Designing a minibinder against a bacterial PBS lyase

This site on a bacterial PBS lyase asks a binder to cover greasy side chains while satisfying the polar groups scattered among them. Leucine, methionine and aromatic rings lie beside carboxylates and exposed backbone, and any polar group that gives up its water needs a new partner.

The target sequence: MPKLFRDRTLPALCPFCRAEIPPPAEVEGGQWYDFAAGSCTCGAIFAHDPTARNGGAVFLQALLMAADGDMDRAMGLGEGVDYDVGYVQKYNSELHRLEPNSFGTLYFVRLRAAAGD

The starting binder, a helical protein of 92 residues: DREEIIEAFFKMFAKIVKHMKKGGEDSREIQRFMAFFIIVFIEFRRNKGFSEKDFEELREEVRKRFKIPAHDRDFNFFIKFFLYFFRKLQAQ

Backbone model:
């Protein structure tokens, strides 16, 4: 890709702590982990919606991963009490950067330290 | 408790819709998801012996009605989620 094209992009940063995040990667071993995902050094879990058509499933996957794969626990967590939600829109997975023409979204879930465990 | 499980799923459904919107999901996809959830919820409340075969038939009816491709990842993910909900309620 031309070098000038990359100069019109922004880094992909955690919406909670502003740290650079690793590229989302395939997650093995779970019936619920259909989407590429990762984690931030601050403890946030994120998952990738590549098309703007999977956001509901991707959000639920991120929440489930934050709950250590326990759907019953995930269902019992209170938003704004036990965890917070964040987003990174216009995410281009080939560049691992934000690009205005991209449809990708990263969905973030971060458990609060006082979330009751 | 059956009512507690139903309330938890309804709250989760509302969260999912909220985050689909904030994440920039297309409004047509949100409407499809809402319609699917409502249809499944109504049929489950009517049919207290609702089998997995009955659910599979309802799934195909919804897929055809809303012209959802067989390989649609979001739809297939939510099929698993609603089966989880369904099995949870049957254990009561």
């Amino acid at each position: 890709m031309p070098k000038l094209f990359r100069d019109r992009t922004l880094p992909a940063l955690c919406p909670f702590c502003r740290a650079e995040i690793p590229p989302p990667a395939e997650v093995e071993g779970g019936q619920w982990y259909d989407f590429a995902a990762g984690s931030c050094t601050c403890g946030a879990i994120f998952a990738h919606d590549p098309t703007a058509r999977n956001g509901g499933a991707v959000f639920l996957q991120a929440l489930l991963m934050a709950a250590d794969g326990d759907m019953d626990r995930a269902m019992g967590l209170g938003e704004g009490v036990d965890y917070d939600v964040g987003y990174v829109q216009k995410y281009n997975s080939e560049l691992h950067r934000l690009e205005p023409n991209s449809f990708g979204t990263l969905y973030f879930v971060r458990l609060r330290a006082a979330a009751g465990d | 408790d059956r009512e507690e499980i139903i309330e938890a799923f309804f709250k989760m459904f509302a969260k999912i819709v909220k985050h689909m919107k904030k994440g920039g999901e297309d409004s047509r996809e949100i409407q499809r998801f809402m319609a699917f959830f409502i249809i499944v919820f109504i049929e489950f409340r009517r049919n207290k012996g609702f089998s997995e075969k009955d659910f599979e038939e309802l799934r195909e009816e919804v897929r055809k009605r809303f012209k959802i491709p067989a390989h649609d990842r979001d739809f297939n993910f939510f099929i698993k989620f609603f089966l989880y909900f369904f099995r949870k309620l049957q254990a009561q």

All structures and effects described here are model predictions, untested by experiment. The binder meets the target mainly through helix 1, the loop after it, and helix 4. Each round mutates the reference, meaning the best binder so far, and is judged against it.

Round 1. The mutation p.Asp26Glu lengthens an acidic loop residue that only grazes the target's Ala52. The design ranks worse, and the reference stays. Glu26 finds no lasting partner, while neighboring Glu25 loses its hydrogen bond to the backbone of target Gly55. The loop may have shifted, but the contacts offer no clear explanation.

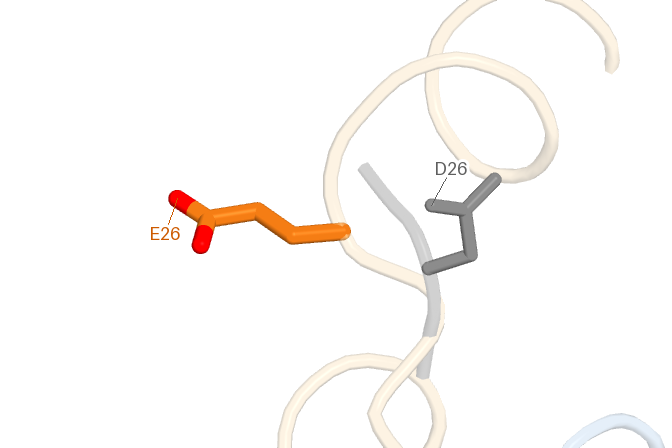
The site of p.Asp26Glu, with the old binder laid onto the new pose, the old side chain gray and the new one orange; target residues, blue in the close-ups, are too distant to be drawn here. Only one of the repeated predictions is pictured each time, with dashes for its possible hydrogen bonds; the text follows the consensus of the predictions, so the two can differ.

Round 2. In helix 4, p.Lys80Met replaces a lysine that lies against target Trp32, hydrogen-bonds to the Gln31 backbone and forms a salt bridge with Asp34. Predicted binding is reduced, and the mutation is dropped. Met80 touches Gln31 and Trp32 but makes neither polar interaction, which suggests that this spot wants a hydrogen-bond donor at the end of its hydrocarbon chain.

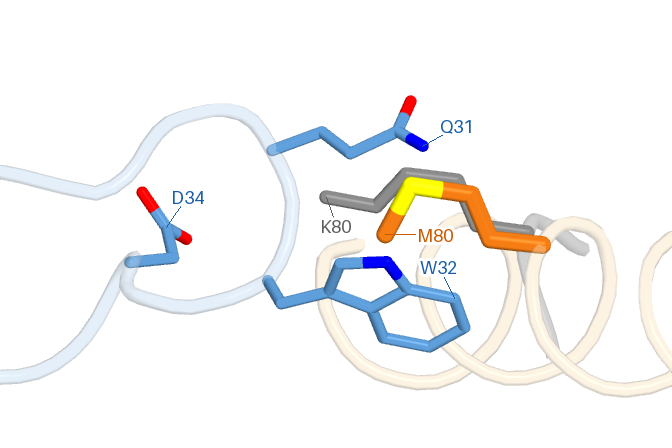
The mutation p.Lys80Met beside target Gln31, Trp32 and Asp34.

Round 3. The mutation p.Phe77Tyr adds a hydroxyl to a helix 4 ring nestled among target Trp32, Ala57, Leu60 and Gln61. It is predicted to be beneficial, and this design becomes the reference. Tyr77 keeps those neighbors, reaches Asp34 and Phe35, and hydrogen-bonds to the Trp32 backbone. The gain probably comes from satisfying a polar group at the edge of a hydrophobic patch while still covering the patch.

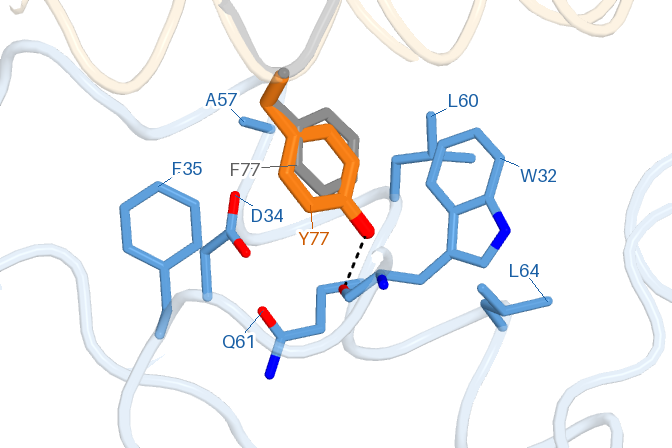
The mutation p.Phe77Tyr among target Trp32, Asp34, Phe35, Ala57, Leu60 and Gln61.

Round 4. At the end of helix 1, p.Gly23Leu replaces a glycine whose backbone hydrogen-bonds to target Gln89 and Thr105. By the model, the variant is less likely to bind, and it is set aside. Leu23 touches target Gly55, Tyr87 and Tyr107, but the glycine's bonds disappear, as does the one from binder Lys22 to Gln89. The added bulk probably holds the helix end away from the target's strands.

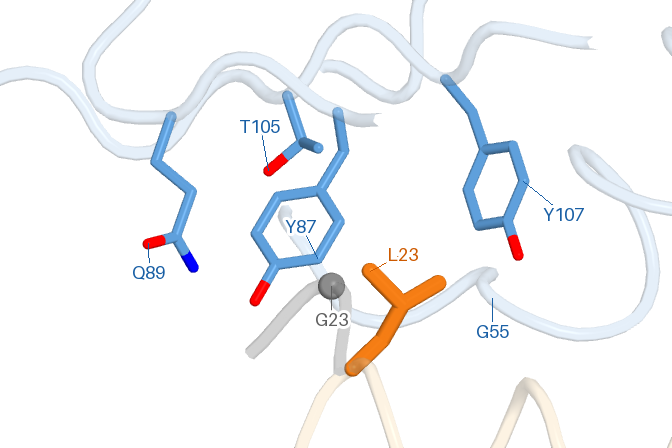
The mutation p.Gly23Leu with target Gly55, Tyr87, Gln89, Thr105 and Tyr107.

Round 5. The mutations p.Tyr77Trp and p.Lys80Tyr arrive together. Tyr77 sits between target Trp32 and Leu60 and bonds to the Trp32 backbone, while Lys80 engages Gln31, Trp32 and Asp34. The pair ranks far worse and is discarded. The model cannot place this binder with confidence, so there are no new contacts to interpret. Crowding around Trp32 is plausible, though neither mutation can be singled out.

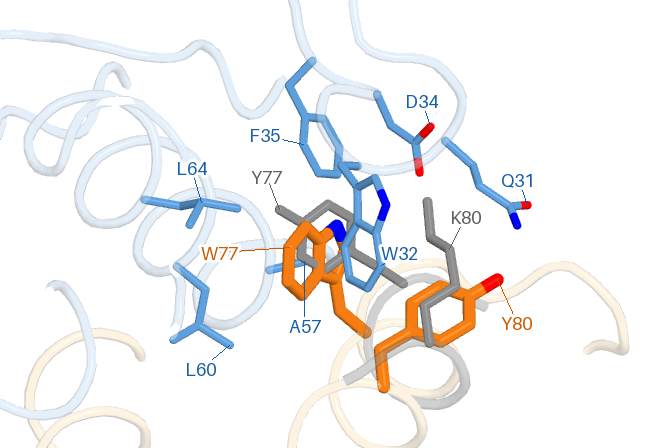
The mutations p.Tyr77Trp and p.Lys80Tyr, with target residues including Gln31, Trp32, Asp34 and Leu60.

Round 6. In helix 1, p.Lys18Gln and p.Lys22Leu remove two positive charges. Lys18 forms a salt bridge with target Glu79, and Lys22 rests on Tyr87 while its backbone bonds to Gln89. The combination is predicted to be deleterious and is not kept. Gln18 has no stable contact, although binder Lys15 takes over the pairing with Glu79. Leu22 still touches Tyr87 but loses the backbone bond. Either mutation could be responsible.

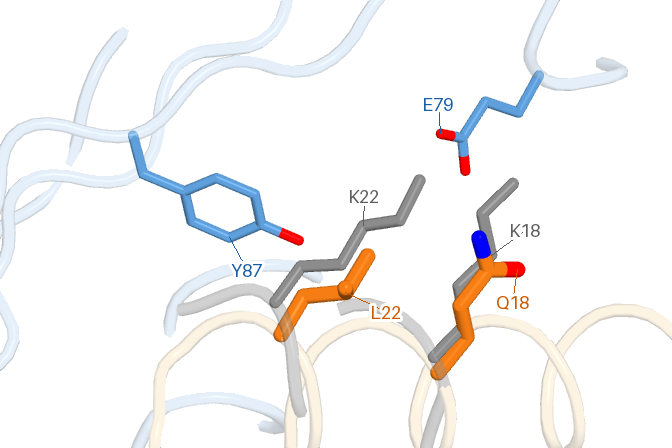
The mutations p.Lys18Gln and p.Lys22Leu near target Glu79 and Tyr87.

Round 7. Helix 4 receives p.Asp74Asn and p.Phe81Met. Asp74 touches target Asn54 and bonds to the Ala57 backbone, while Phe81 contacts Trp32, Leu60, Met71 and Met75. Predicted binding is improved, and both mutations enter the reference. Asn74 bonds to the backbone of target Arg53, Gly56 and Ala57, and Met81 keeps only Trp32 and Leu60. Binder Tyr77 gains hydrogen bonds to target Asp34. A neutral amide may be easier to bury than a carboxylate, and flexible methionine may let the helix settle, but their contributions cannot be separated.

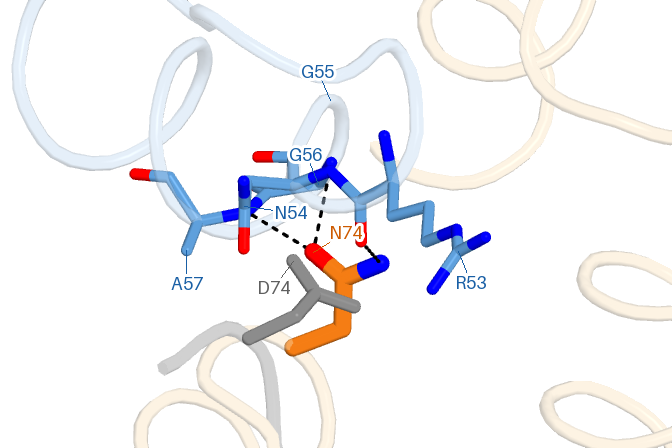
The mutation p.Asp74Asn against the target stretch from Arg53 to Ala57.

Round 8. Here p.Ala8Phe is paired with p.Lys80Arg. Ala8, in helix 1, just brushes target Met75. Lys80 now touches Gln31 and Trp32 and bonds to the Gln31 backbone, without its earlier salt bridge. The result ranks worse, leaving the reference in place. Phe8 leans on Met75, and Arg80 restores the bridge to Asp34, but helix 1 loses contacts with target Phe59, Leu63 and Glu79. The new ring may nudge that helix aside, though it is not tested alone.

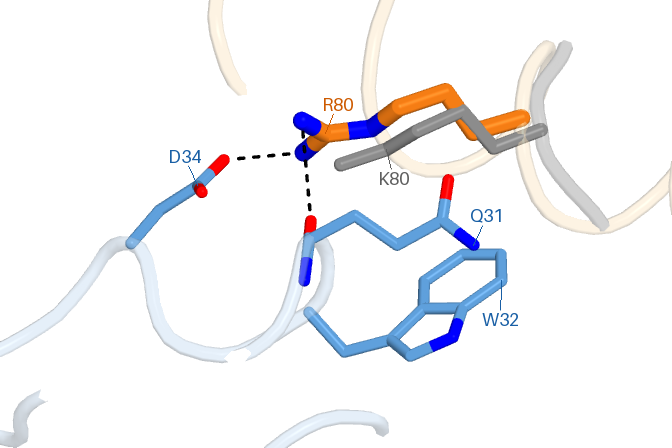
The mutation p.Lys80Arg beside target Gln31, Trp32 and Asp34.

Round 9. This round combines p.Lys80Arg with p.Tyr84Trp. Lys80 holds target Gln31 and Trp32, while Tyr84, further along helix 4, touches Met71 and hydrogen-bonds to Asp72. The pair is predicted to be damaging and is not carried forward. Arg80 again pairs with Asp34. Trp84 extends to Trp32 and Met75 but gives up the hydrogen bond, and binder Asn74 loses its bonds to target Arg53 and Gly56. A larger ring may disturb the seating of the helix, but arginine could also contribute.

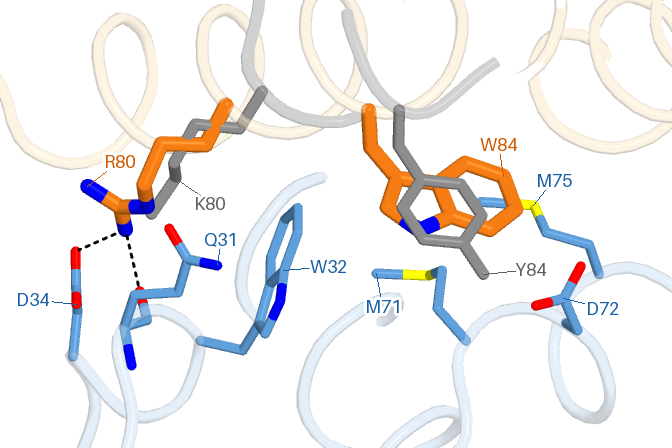
The mutations p.Tyr84Trp and p.Lys80Arg with target Gln31, Trp32, Asp34, Met71, Asp72 and Met75.

Round 10. On its own, p.Tyr77Trp replaces a tyrosine that hydrogen-bonds to target Trp32 and Asp34 and touches Phe35 and Ala57. The model finds this design less likely to bind, so tyrosine stays. Trp77 keeps the Trp32 backbone bond and reaches toward Leu60, Gln61, Leu64 and Met71, but leaves Asp34 and Phe35. Extra hydrophobic contact apparently does not make up for the fit of the phenol against this polar edge.

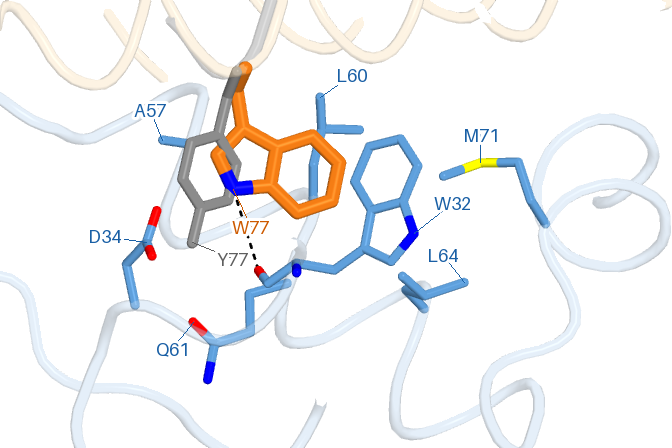
The mutation p.Tyr77Trp with target Trp32, Asp34, Ala57, Leu60, Gln61, Leu64 and Met71.

Round 11. The mutations are p.His19Arg and p.Glu25Asn. His19, in helix 1, lies against target Phe59 and Val85 and hydrogen-bonds to Glu79 and Tyr87. Glu25 touches target Arg53 and bonds to the Gly55 backbone, close to the like charge of Asp49. Predicted binding is essentially unchanged, and the reference stands. Arg19 forms a salt bridge with Glu79 and keeps the Tyr87 bond, while Asn25 bonds to the Arg53 backbone. Binder Ile16, Met20 and Lys22 lose contacts, so gains and losses may cancel.

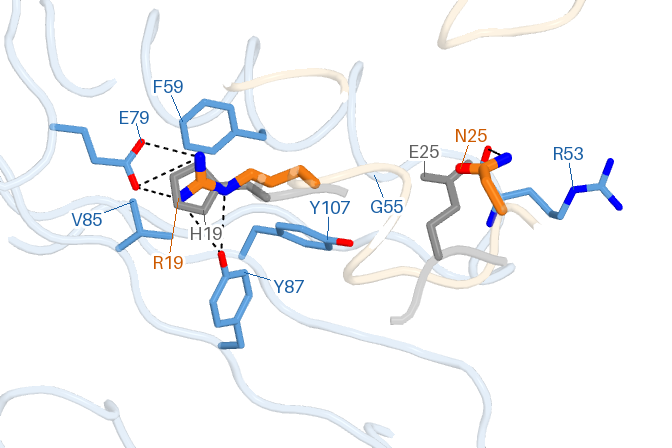
The mutations p.His19Arg and p.Glu25Asn with target residues including Arg53, Phe59, Glu79, Tyr87 and Tyr107.

Round 12. Taken alone, p.Glu25Asn removes the loop carboxylate that sits by target Asp49, Arg53 and Gly55. It is predicted to be neutral and is not adopted. Asn25 escapes the repulsion from Asp49 and trades the Gly55 backbone bond for one to Arg53. That repulsion seems to cost little, and comparison with round 11 suggests that Arg19 also has little net effect.

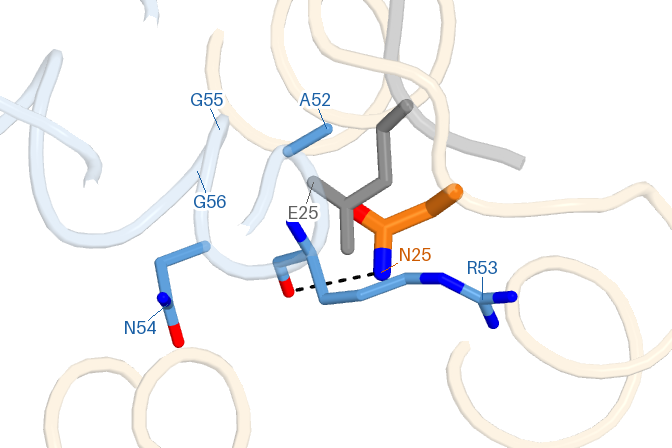
The mutation p.Glu25Asn beside the target stretch from Ala52 to Gly56.

Round 13. The mutation p.Asn74Ser shortens the residue that bonds to the backbone of target Arg53, Gly56 and Ala57. The design ranks about the same, and Asn74 remains. Ser74 lacks those bonds, but it touches target Asn54 and bonds to it through its own backbone. The asparagine's network therefore looks dispensable. If this position helped in round 7, losing the charge may be what mattered.

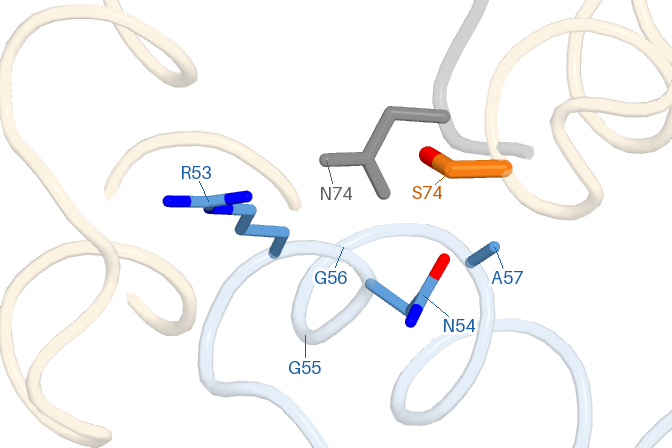
The mutation p.Asn74Ser against the target stretch from Arg53 to Ala57.

Round 14. Both p.Lys15Leu and p.Tyr84Phe remove polar groups. Lys15, in helix 1, touches target Phe59 and hydrogen-bonds to Tyr83 and the Leu77 backbone. Tyr84 touches target Met71 and bonds to Asp72. The pair is predicted to be tolerated, without displacing the reference. Leu15 rests against Phe59 and Glu79, and Phe84 adds contact with Met75. Binder Lys11 now bonds to the backbone of target Met75 and Leu77, perhaps compensating for Lys15.

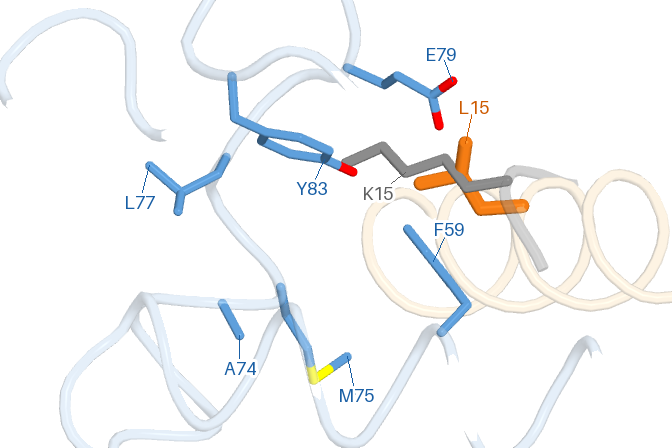
The mutation p.Lys15Leu with target residues including Phe59, Leu77, Glu79 and Tyr83.

Round 15. Applied singly, p.Lys18Gln takes away the lysine that pairs with target Glu79. Predicted binding is about unchanged, and the lysine is retained. Gln18 only skims Glu79, so the salt bridge appears to add little, perhaps because water competes for it. This points to p.Lys22Leu, or the combination, as the problem in round 6, although the reference has since changed.

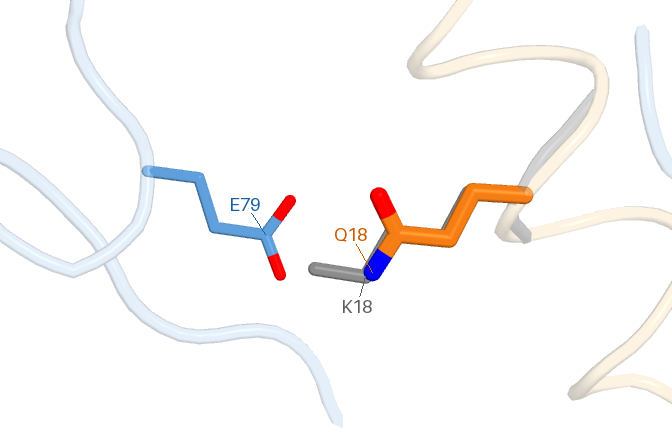
The mutation p.Lys18Gln beside target Glu79.

Round 16. The charge reversal p.Lys15Glu accompanies p.Lys80Arg. Lys15 engages target Phe59, Leu77 and Tyr83, and Lys80 engages Gln31 and Trp32. Together they are predicted to be neutral, and neither is kept. Glu15 loses the lysine's contacts and sits near the like charge of Glu79, while Arg80 keeps its predecessor's partners and bridges to Asp34. The effects may offset each other, or both may be small. Arg80 is thus not always costly, which casts more suspicion on Phe8 and Trp84 in the earlier pairs.

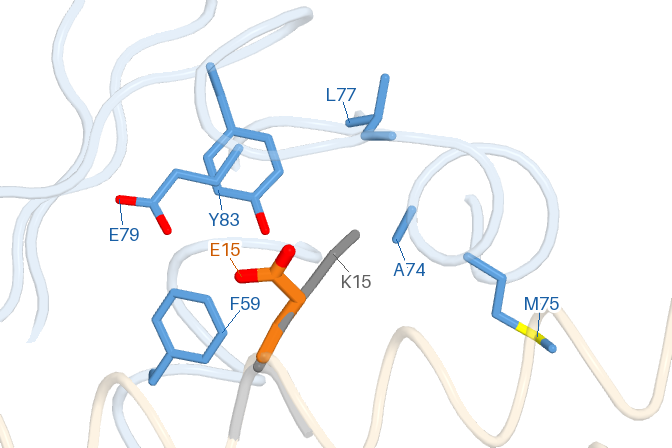
The mutation p.Lys15Glu with target residues including Phe59, Leu77, Glu79 and Tyr83.

The best design overall comes from round 7 and carries p.Asp74Asn, p.Phe77Tyr and p.Phe81Met. It ranks far better than the starting binder, and its interface is predicted with confidence.

The final sequence: DREEIIEAFFKMFAKIVKHMKKGGEDSREIQRFMAFFIIVFIEFRRNKGFSEKDFEELREEVRKRFKIPAHDRNFNYFIKMFLYFFRKLQAQ

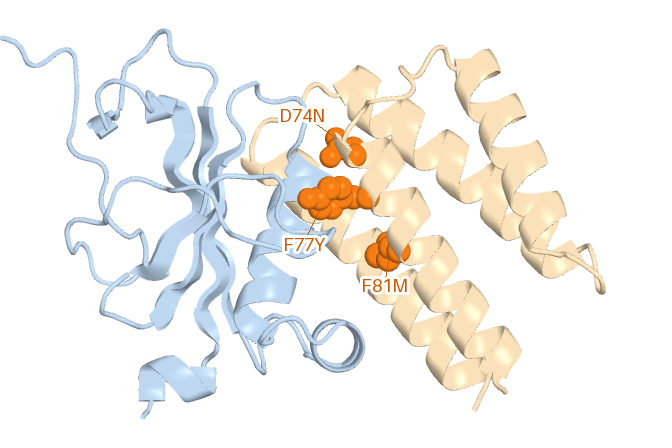
The final complex, with the target pale blue, the binder pale orange and the side chains that differ from the start shown as orange spheres.

The predictions favor a binder whose helix 4 covers the target's Trp32 and Leu60 while answering the polar groups around them. Binder position 77 does best with tyrosine, which supplies both a ring and a hydroxyl. Position 80 suits a long, positive donor for target Gln31. A small, neutral polar residue at 74 works together with methionine at 81, and position 84 accepts tyrosine or, in the pair tested, phenylalanine.

On helix 1, binder Met12, Ile16 and Met20 provide hydrophobic cover around target Gly56, Phe59, Leu63 and Met75, although none is varied here. Position 19 accepts histidine or arginine as a partner for target Glu79 and Tyr87. Glycine is favored at 23, and Lys22 and Asp26 are best left alone. The charges at binder positions 15, 18 and 25 appear negotiable.

The main thing to avoid is hydrophobic bulk gained at the expense of polar fit. Leucine at binder position 23, tryptophan at 77 and methionine at 80 each rank worse alone, and larger rings at 8, 80 and 84 appear only in combinations predicted to reduce binding.